Side-chain substitutions in a nanobody against an SCP-2 protein

The surface this nanobody covers is a patch of helix, strand and loop, with both hydrophobic and charged side chains, on an SCP-2 sterol transfer family protein from Oscillospiraceae. Nothing here is measured in an assay: all structures and effects on binding are computed.

Target sequence: MTFQEVFEEIKSMFLKADVSEIKEHLAFQFNMTGEGAGTFYAEIKDGKVIVEPYSYNDRDVQFTCSADTLLKIAKGKMNPITAFTFGKLKIDGALEKALVLQKMI

Starting nanobody: QVQLQESGGGLVQAGGSLRLSCAASGRLSSDANVGWYRQAPGKERELVATIILKRIIEYADSVRGRFTIARDNAKNTVYLQMNSLNPEDTAVYYCNAFYIRSRPYSPEMYWGQGTQVTVSS

Folding the sequences together gives this model.
């Protein structure tokens, strides 16, 4: 899959999340590697999800993994804790805020 | 420097229970993240249960409601209580512990040698 194909699939999943009760401003950057590589961000602001194919320099957390790994996590085919434990997912930033994202999906 | 040793595995009838123990030797701090993984023949090792950041507990969907992970910091031991076992739970069960290193975060992993659990029908 190309970056754009992967991005659109992930974006559609994030936009379905109900974040109306999340009052905190959260920003997550995703750095995808391998085939379909690229960067995008997901932001929760004012009870809404924003997903754009750009970097977010003042993010709370950034994630680095292959596009394939991210797709598997998003589809529930791979546990994100397992991906982290075996080195398929790297995390940098506020780890407790990353767990908010996991609970959304 | 840290060694993990599982015990409590064995053969059990379907519907039965087992309690696995994982004893740590060496300096496993209370801040370590701990968990249990299992590997059935011909399958990849999969998460069963984990305690992260001292208090966040996650279970695989296939074991939720049947298995309970617990940690006794005074005894430096991690437990897995397994109830309502079925043949699909047959696997080698591995204890694991890890620390999160400096940024970017990656785990420093310690694994036990594993204990066999066999559930007969």
């Amino acid at each position: 899959m190309t970056f754009q194909e992967v991005f659109e699939e992930i974006k559609s999943m994030f936009l379905k999340a109900d974040v109306s009760e999340i009052k905190e401003h959260l920003a997550f950057q995703f750095n995808m590697t391998g085939e379909g590589a690229g960067t995008f961000y997901a932001e929760i602001k004012d009870g809404k999800v924003i997903v754009e194919p750009y970097s977010y320099n003042d993010r709370d957390v950034q994630f680095t993994c292959s596009a394939d790994t991210l797709l598997k996590i998003a589809k529930g085919k791979m546990n994100p804790i397992t991906a982290f434990t075996f080195g398929k997912l790297k995390i940098d930033g506020a780890l407790e805020k990353a767990l908010v994202l996991q609970k959304m999906i | 420097q840290v060694q993990l040793q599982e015990s409590g595995g064995g053969l059990v009838q379907a519907g039965g229970s087992l309690r696995l123990s994982c004893a740590a030797s060496g300096r496993l701090s209370s801040d370590a993240n701990v968990g249990w993984y299992r590997q059935a023949p011909g399958k990849e090792r999969e998460l069963v249960a984990t305690i992260i950041l001292k208090r966040i507990i996650e279970y695989a969907d296939s074991v939720r409601g049947r298995f309970t992970i617990a940690r006794d910091n005074a005894k430096n031991t991690v437990y897995l209580q397994m109830n309502s076992l079925n043949p699909e739970d047959t696997a080698v069960y591995y204890c694991n512990a890890f620390y999160i290193r400096s940024r970017p975060y990656s785990p420093e992993m310690y694994w036990g040698q594993g204990t066999q659990v066999t559930v007969s029908s």

Residues are numbered sequentially along each chain, without an antibody numbering scheme. Each step modifies the baseline, meaning the best design so far, and is compared with it.

Step 1. Introduced into the baseline, Y105H produces a predicted loss in binding. The binder's Tyr105, in CDR3, lies against target Phe84, Ile91, Asp92, Gly93 and Leu95, and hydrogen-bonds to the backbones of Ile91 and Gly93. The variant cannot be placed reliably on the target, perhaps because histidine covers this patch less well.

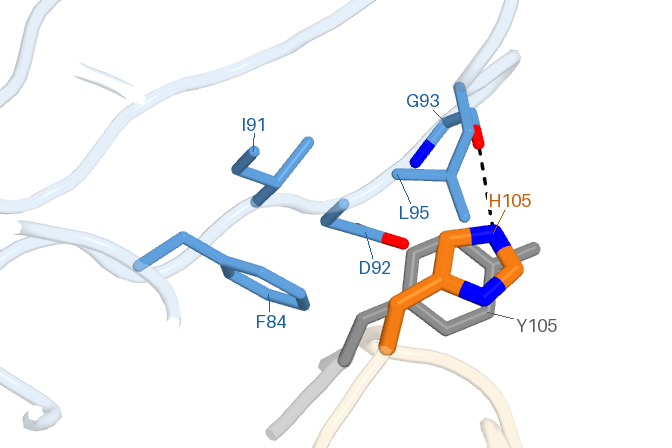
Y105H, with the old side chain gray, the new one orange, and target Phe84, Ile91, Asp92, Gly93 and Leu95 blue. In every panel, a dashed line is a polar contact in that particular model; only those that persist from model to model count as bonds in the text.

Step 2. For I52N, the computed verdict is detrimental. The binder's Ile52, in CDR2, rests on target Ile81, whereas the variant has no dependable binding orientation. A polar amide is probably a poor partner for that hydrocarbon side chain.

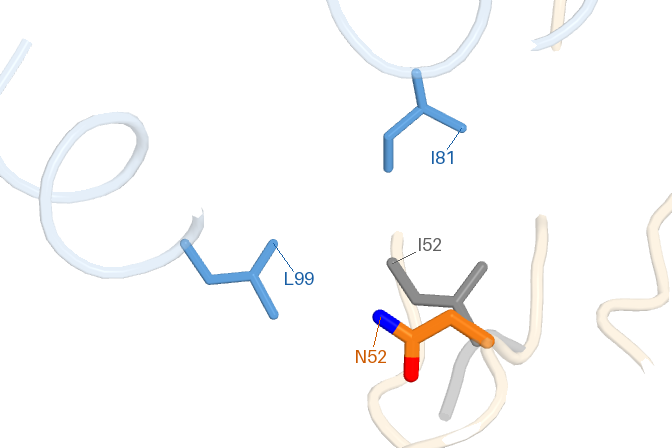
I52N laid onto the earlier pose, with target Ile81 and Leu99.

Step 3. Our model suggests that I56Y does not appreciably affect recognition of the target. The binder's Ile56, in CDR2, touches target Leu99; tyrosine keeps that contact and also reaches Glu96. The extra reach brings no evident benefit, so isoleucine stays.

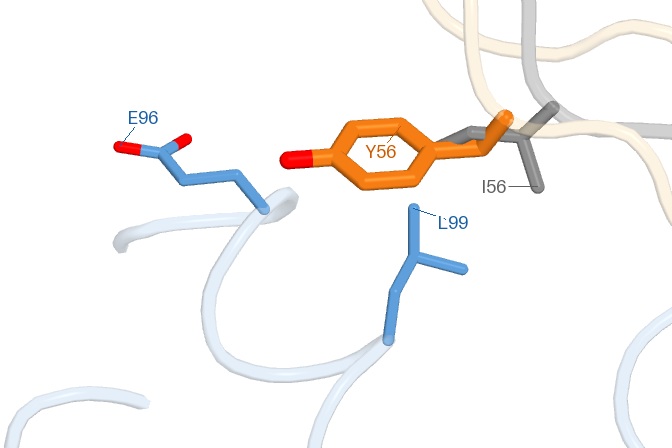
I56Y with target Glu96 and Leu99.

Step 4. Given N96K, the binder is expected to bind worse. Its Asn96, at the base of CDR3, has no lasting target contact, and the lysine variant's placement is uncertain. Contacts do not explain this loss.

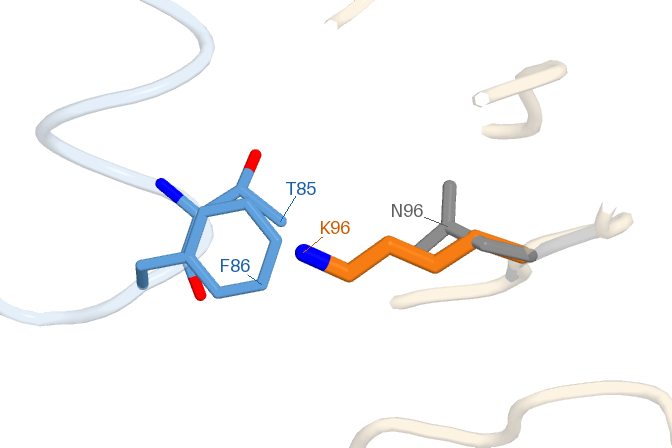
N96K laid onto the earlier pose, with target Thr85 and Phe86.

Step 5. The variant with I100L and S106A is predicted to bind more weakly than the baseline. In the binder's CDR3, Ile100 sits against target Phe84 and Leu95, while Ser106 only grazes Phe84. No trustworthy complex emerges for the variant. Leucine's different branching may fit poorly, but either substitution could be responsible.

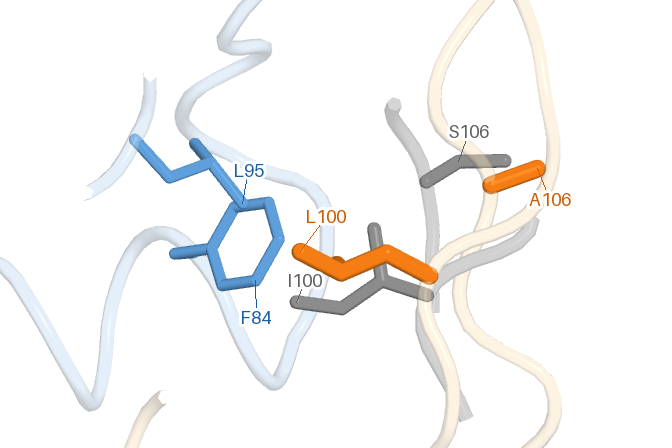
I100L and S106A with target Phe84 and Leu95.

Step 6. Carrying I56Y and E58D, the binder roughly matches the baseline in modelled binding. In CDR2, Tyr56 keeps the contact with target Leu99 and adds Lys103. Shortening the binder's Glu58 to aspartate trades contact with target Ile81 for a hydrogen bond to Asn79. Neither substitution is kept.

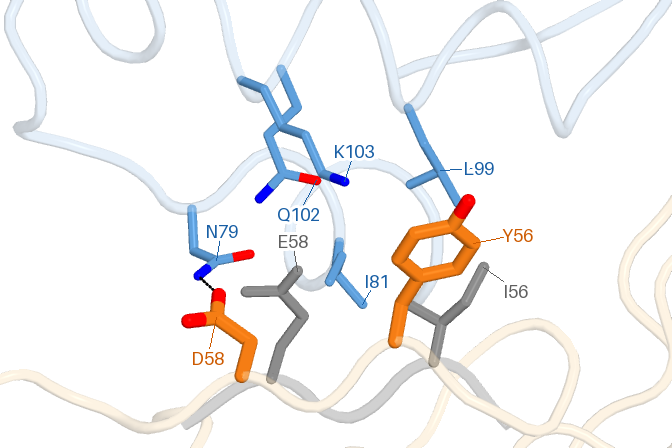
I56Y and E58D with target Asn79, Ile81, Leu99 and Lys103.

Step 7. Placed in the baseline, Y105R brings a computed loss in binding. The binder gives up the ring that spans target Phe84, Ile91 and their neighbors, and no longer docks convincingly. Arginine is large, but its flexible, charged chain may be a poor replacement for that flat surface.

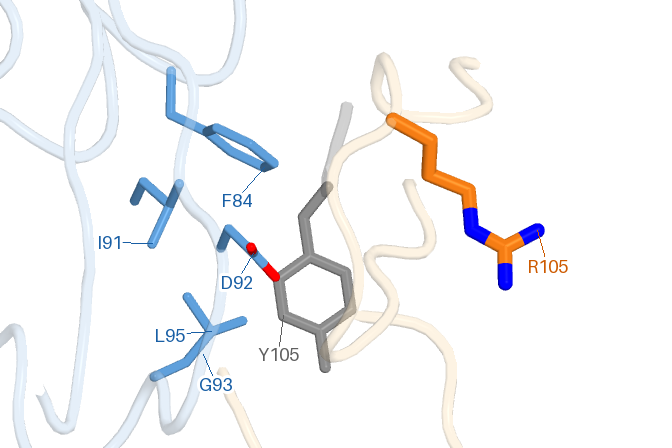
Y105R with target Phe84, Ile91, Asp92, Gly93 and Leu95.

Step 8. For N96Y, the prediction is unfavorable. The binder's Asn96 has no stable target contact to lose, yet tyrosine, like lysine, leaves the complex ill-defined. Both are larger than asparagine, so crowding at the base of CDR3 is one possible cause.

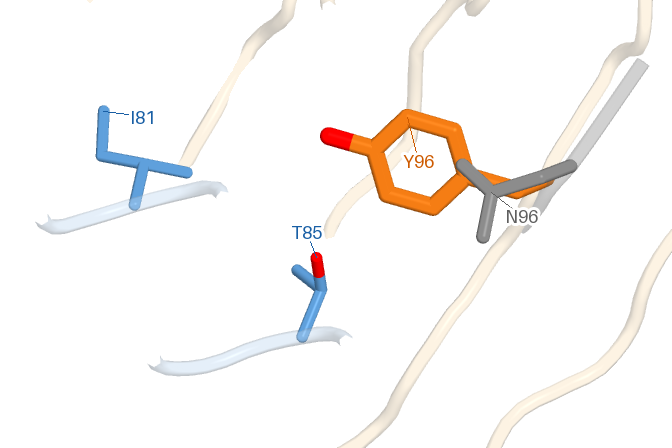
N96Y with target Ile81 and Thr85.

Step 9. The model suggests that Y105T hinders recognition. Threonine is probably too short to cover target Phe84, Ile91 and Leu95 as the binder's tyrosine does, and its placement is unresolved. Together with histidine and arginine, this points to a preference for tyrosine's size and shape.

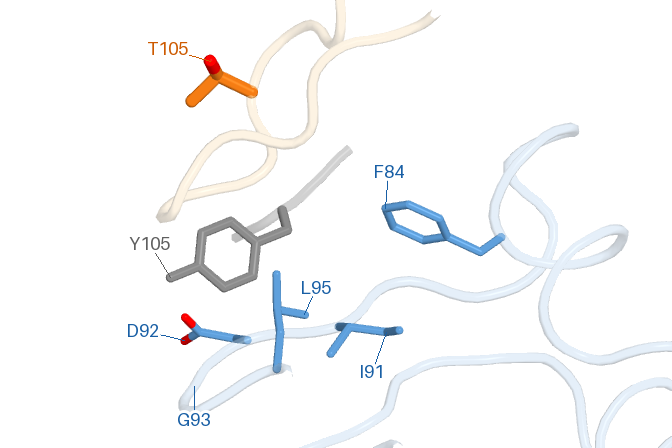
Y105T laid onto the earlier pose, with target Phe84, Ile91 and Leu95.

Step 10. Given P107E, the binder is expected to bind better. Its Pro107, in CDR3, touches target Phe84 and Thr85; glutamate keeps only Phe84. Elsewhere, binder Tyr37 gains target Thr82, binder Phe98 gains target Ile81, and binder Glu58 leaves Ile81 to hydrogen-bond with target Asn79. Binder Thr50 and Ile56 lose target Ile81 and Leu99, respectively. Removing proline's backbone constraint may let the whole interface resettle. P107E joins the baseline.

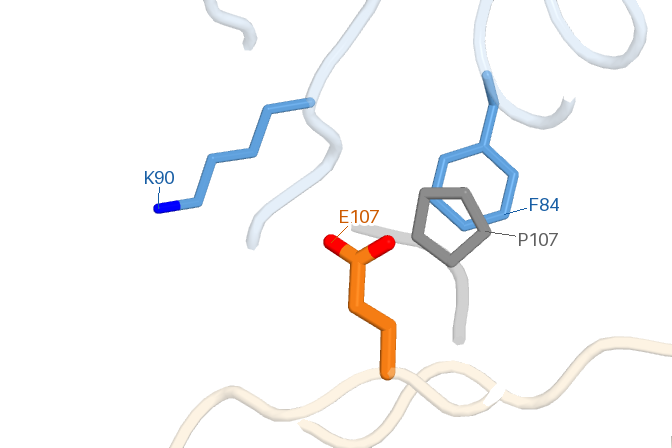
P107E with target Phe84 and Lys90, the old binder laid onto the new pose.

Step 11. The variant with I52L and E58Q is predicted to bind more strongly than the baseline. In CDR2, Leu52 retains target Ile81 and exchanges Leu95 for Leu99. The binder's Gln58 hydrogen-bonds to target Asn79 and Gln102 as glutamate does, but without the charge. Binder Arg55 regains a salt bridge to target Glu96 seen in the starting design, while binder Tyr105 loses its hydrogen bond to the backbone of target Ile91. Both substitutions are kept, and neither can be credited alone.

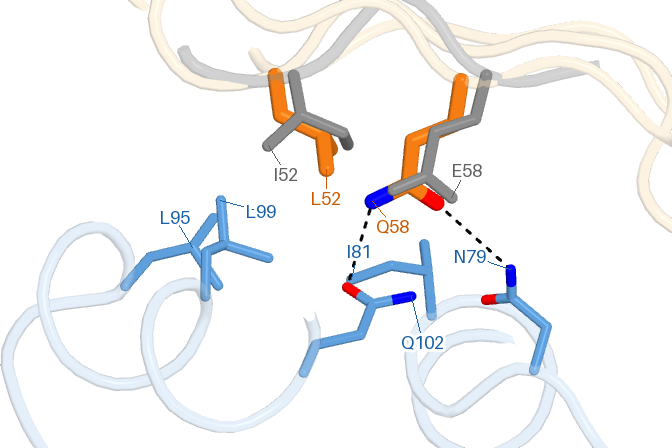
I52L and E58Q with target Asn79, Ile81, Leu95, Leu99 and Gln102.

Step 12. Carrying N33V and Q58E, the binder falls far below the baseline in modelled binding. Its Asn33, in CDR1, only brushes target Leu95, and its Gln58 bonds to target Asn79 and Gln102. The variant finds no reliable orientation. Earlier baselines tolerate Glu58, which casts suspicion on the valine, but N33V is not tested alone.

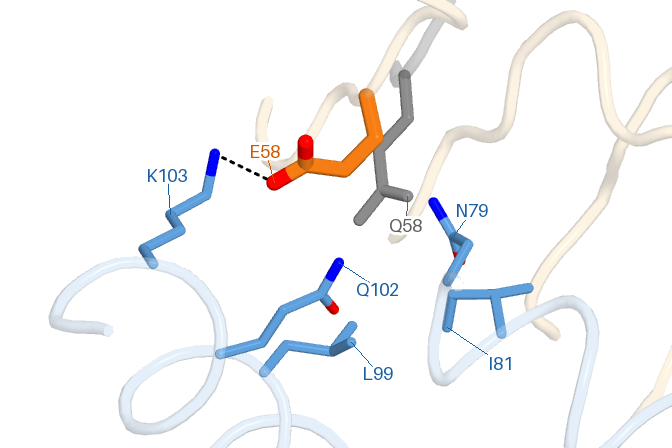
Q58E with target Asn79, Ile81, Leu99, Gln102 and Lys103.

Step 13. Introduced into the baseline, M109I produces a predicted gain in binding. Both side chains at this CDR3 position lie against target Phe84 and Thr85, so new partners do not explain the gain. The stiffer, branched isoleucine may fit the same surface more snugly. M109I is carried forward.

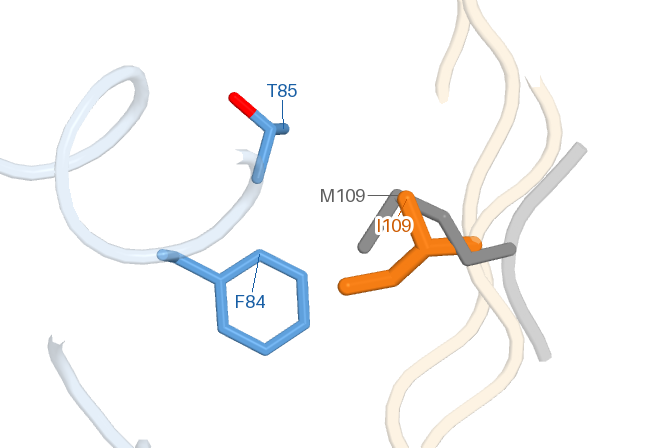
M109I with target Phe84 and Thr85.

Step 14. For I100W, the computed verdict is severely detrimental. The binder's Ile100 now touches target Phe84 and Ile91. Tryptophan keeps both and adds Asp92, but the binder's Tyr105 loses its contacts with target Ile91 and Asp92. The bulky indole appears to displace a useful neighbor.

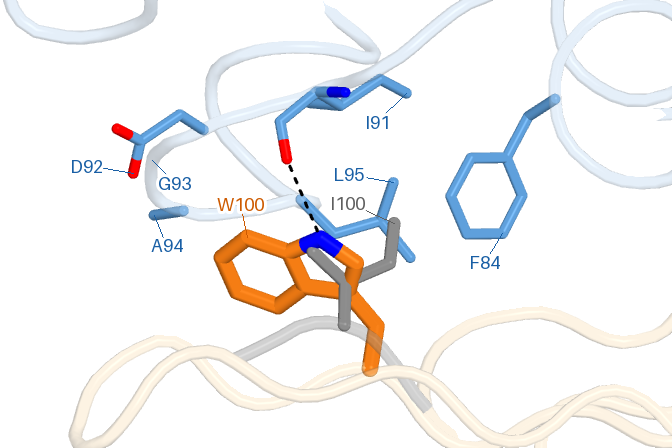
I100W with target Phe84, Ile91, Asp92 and Leu95.

Step 15. Our model suggests that Y105G impairs recognition. The binder's Tyr105 now lies along target Lys90, Ile91 and Asp92, whereas glycine makes no persistent contact. Binder Ile100 picks up target Leu95, apparently too little to replace the missing ring.

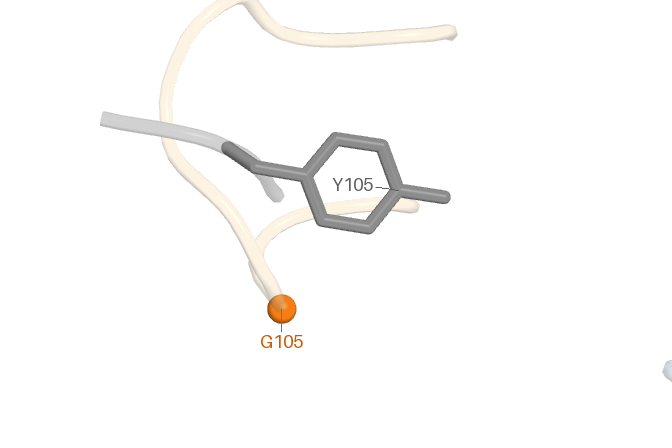
Y105G, the old binder laid onto the new pose, with no target residue near enough to draw.

Step 16. Given S102R, the binder is expected to bind about as before. Its Ser102, in CDR3, skims target Asp92 and Gly93, while arginine rests on Gly93 and Ala94. The new positive charge forms no salt bridge with Asp92, and serine stays.

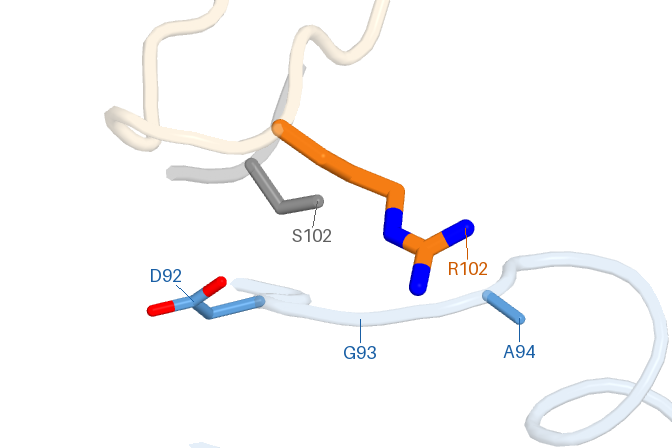
S102R with target Asp92, Gly93 and Ala94.

The best design is the baseline reached in step 13, carrying I52L, E58Q, P107E and M109I. It is predicted to bind far better than the starting nanobody, and its interface is modelled with confidence.

Final nanobody: QVQLQESGGGLVQAGGSLRLSCAASGRLSSDANVGWYRQAPGKERELVATILLKRIIQYADSVRGRFTIARDNAKNTVYLQMNSLNPEDTAVYYCNAFYIRSRPYSEEIYWGQGTQVTVSS

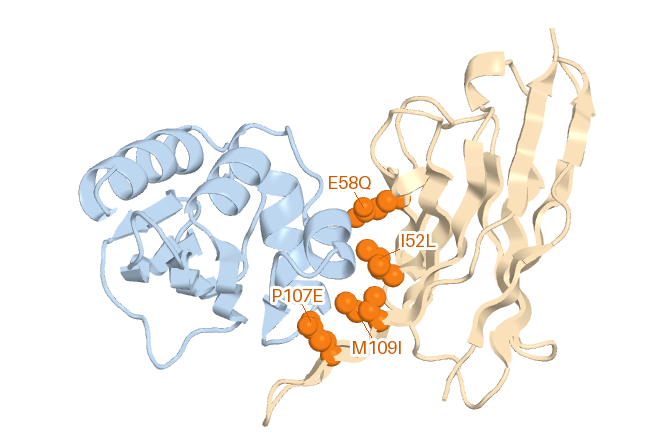
The final complex, with the target pale blue, the binder pale orange and the substituted side chains as orange spheres.

Against this target, the predictions favor aromatic and aliphatic cover for the helix bearing Ile81, Phe84, Thr85 and Phe86. The binder supplies it through framework Tyr37 and Trp111 and through Phe98, Ile100 and Ile109 in CDR3, with its Arg45 also leaning on target Phe86. They favor tyrosine at binder position 105, along the target strand from Lys90 to Asp92, and glutamate over proline at 107. In CDR2, the preferred pairing is hydrophobic Leu52 against target Ile81 and Leu99, with neutral Gln58 hydrogen-bonding to target Gln102. Binder Leu53 and Ile56 extend the cover over target Leu95 and Leu99.

On the binder, the predictions disfavor replacing Tyr105, placing a polar amide at 52, and enlarging 96 or 100. Extra reach at 56 or 102 earns nothing evident, which suggests that fit among neighboring side chains matters more here than touching more of the target.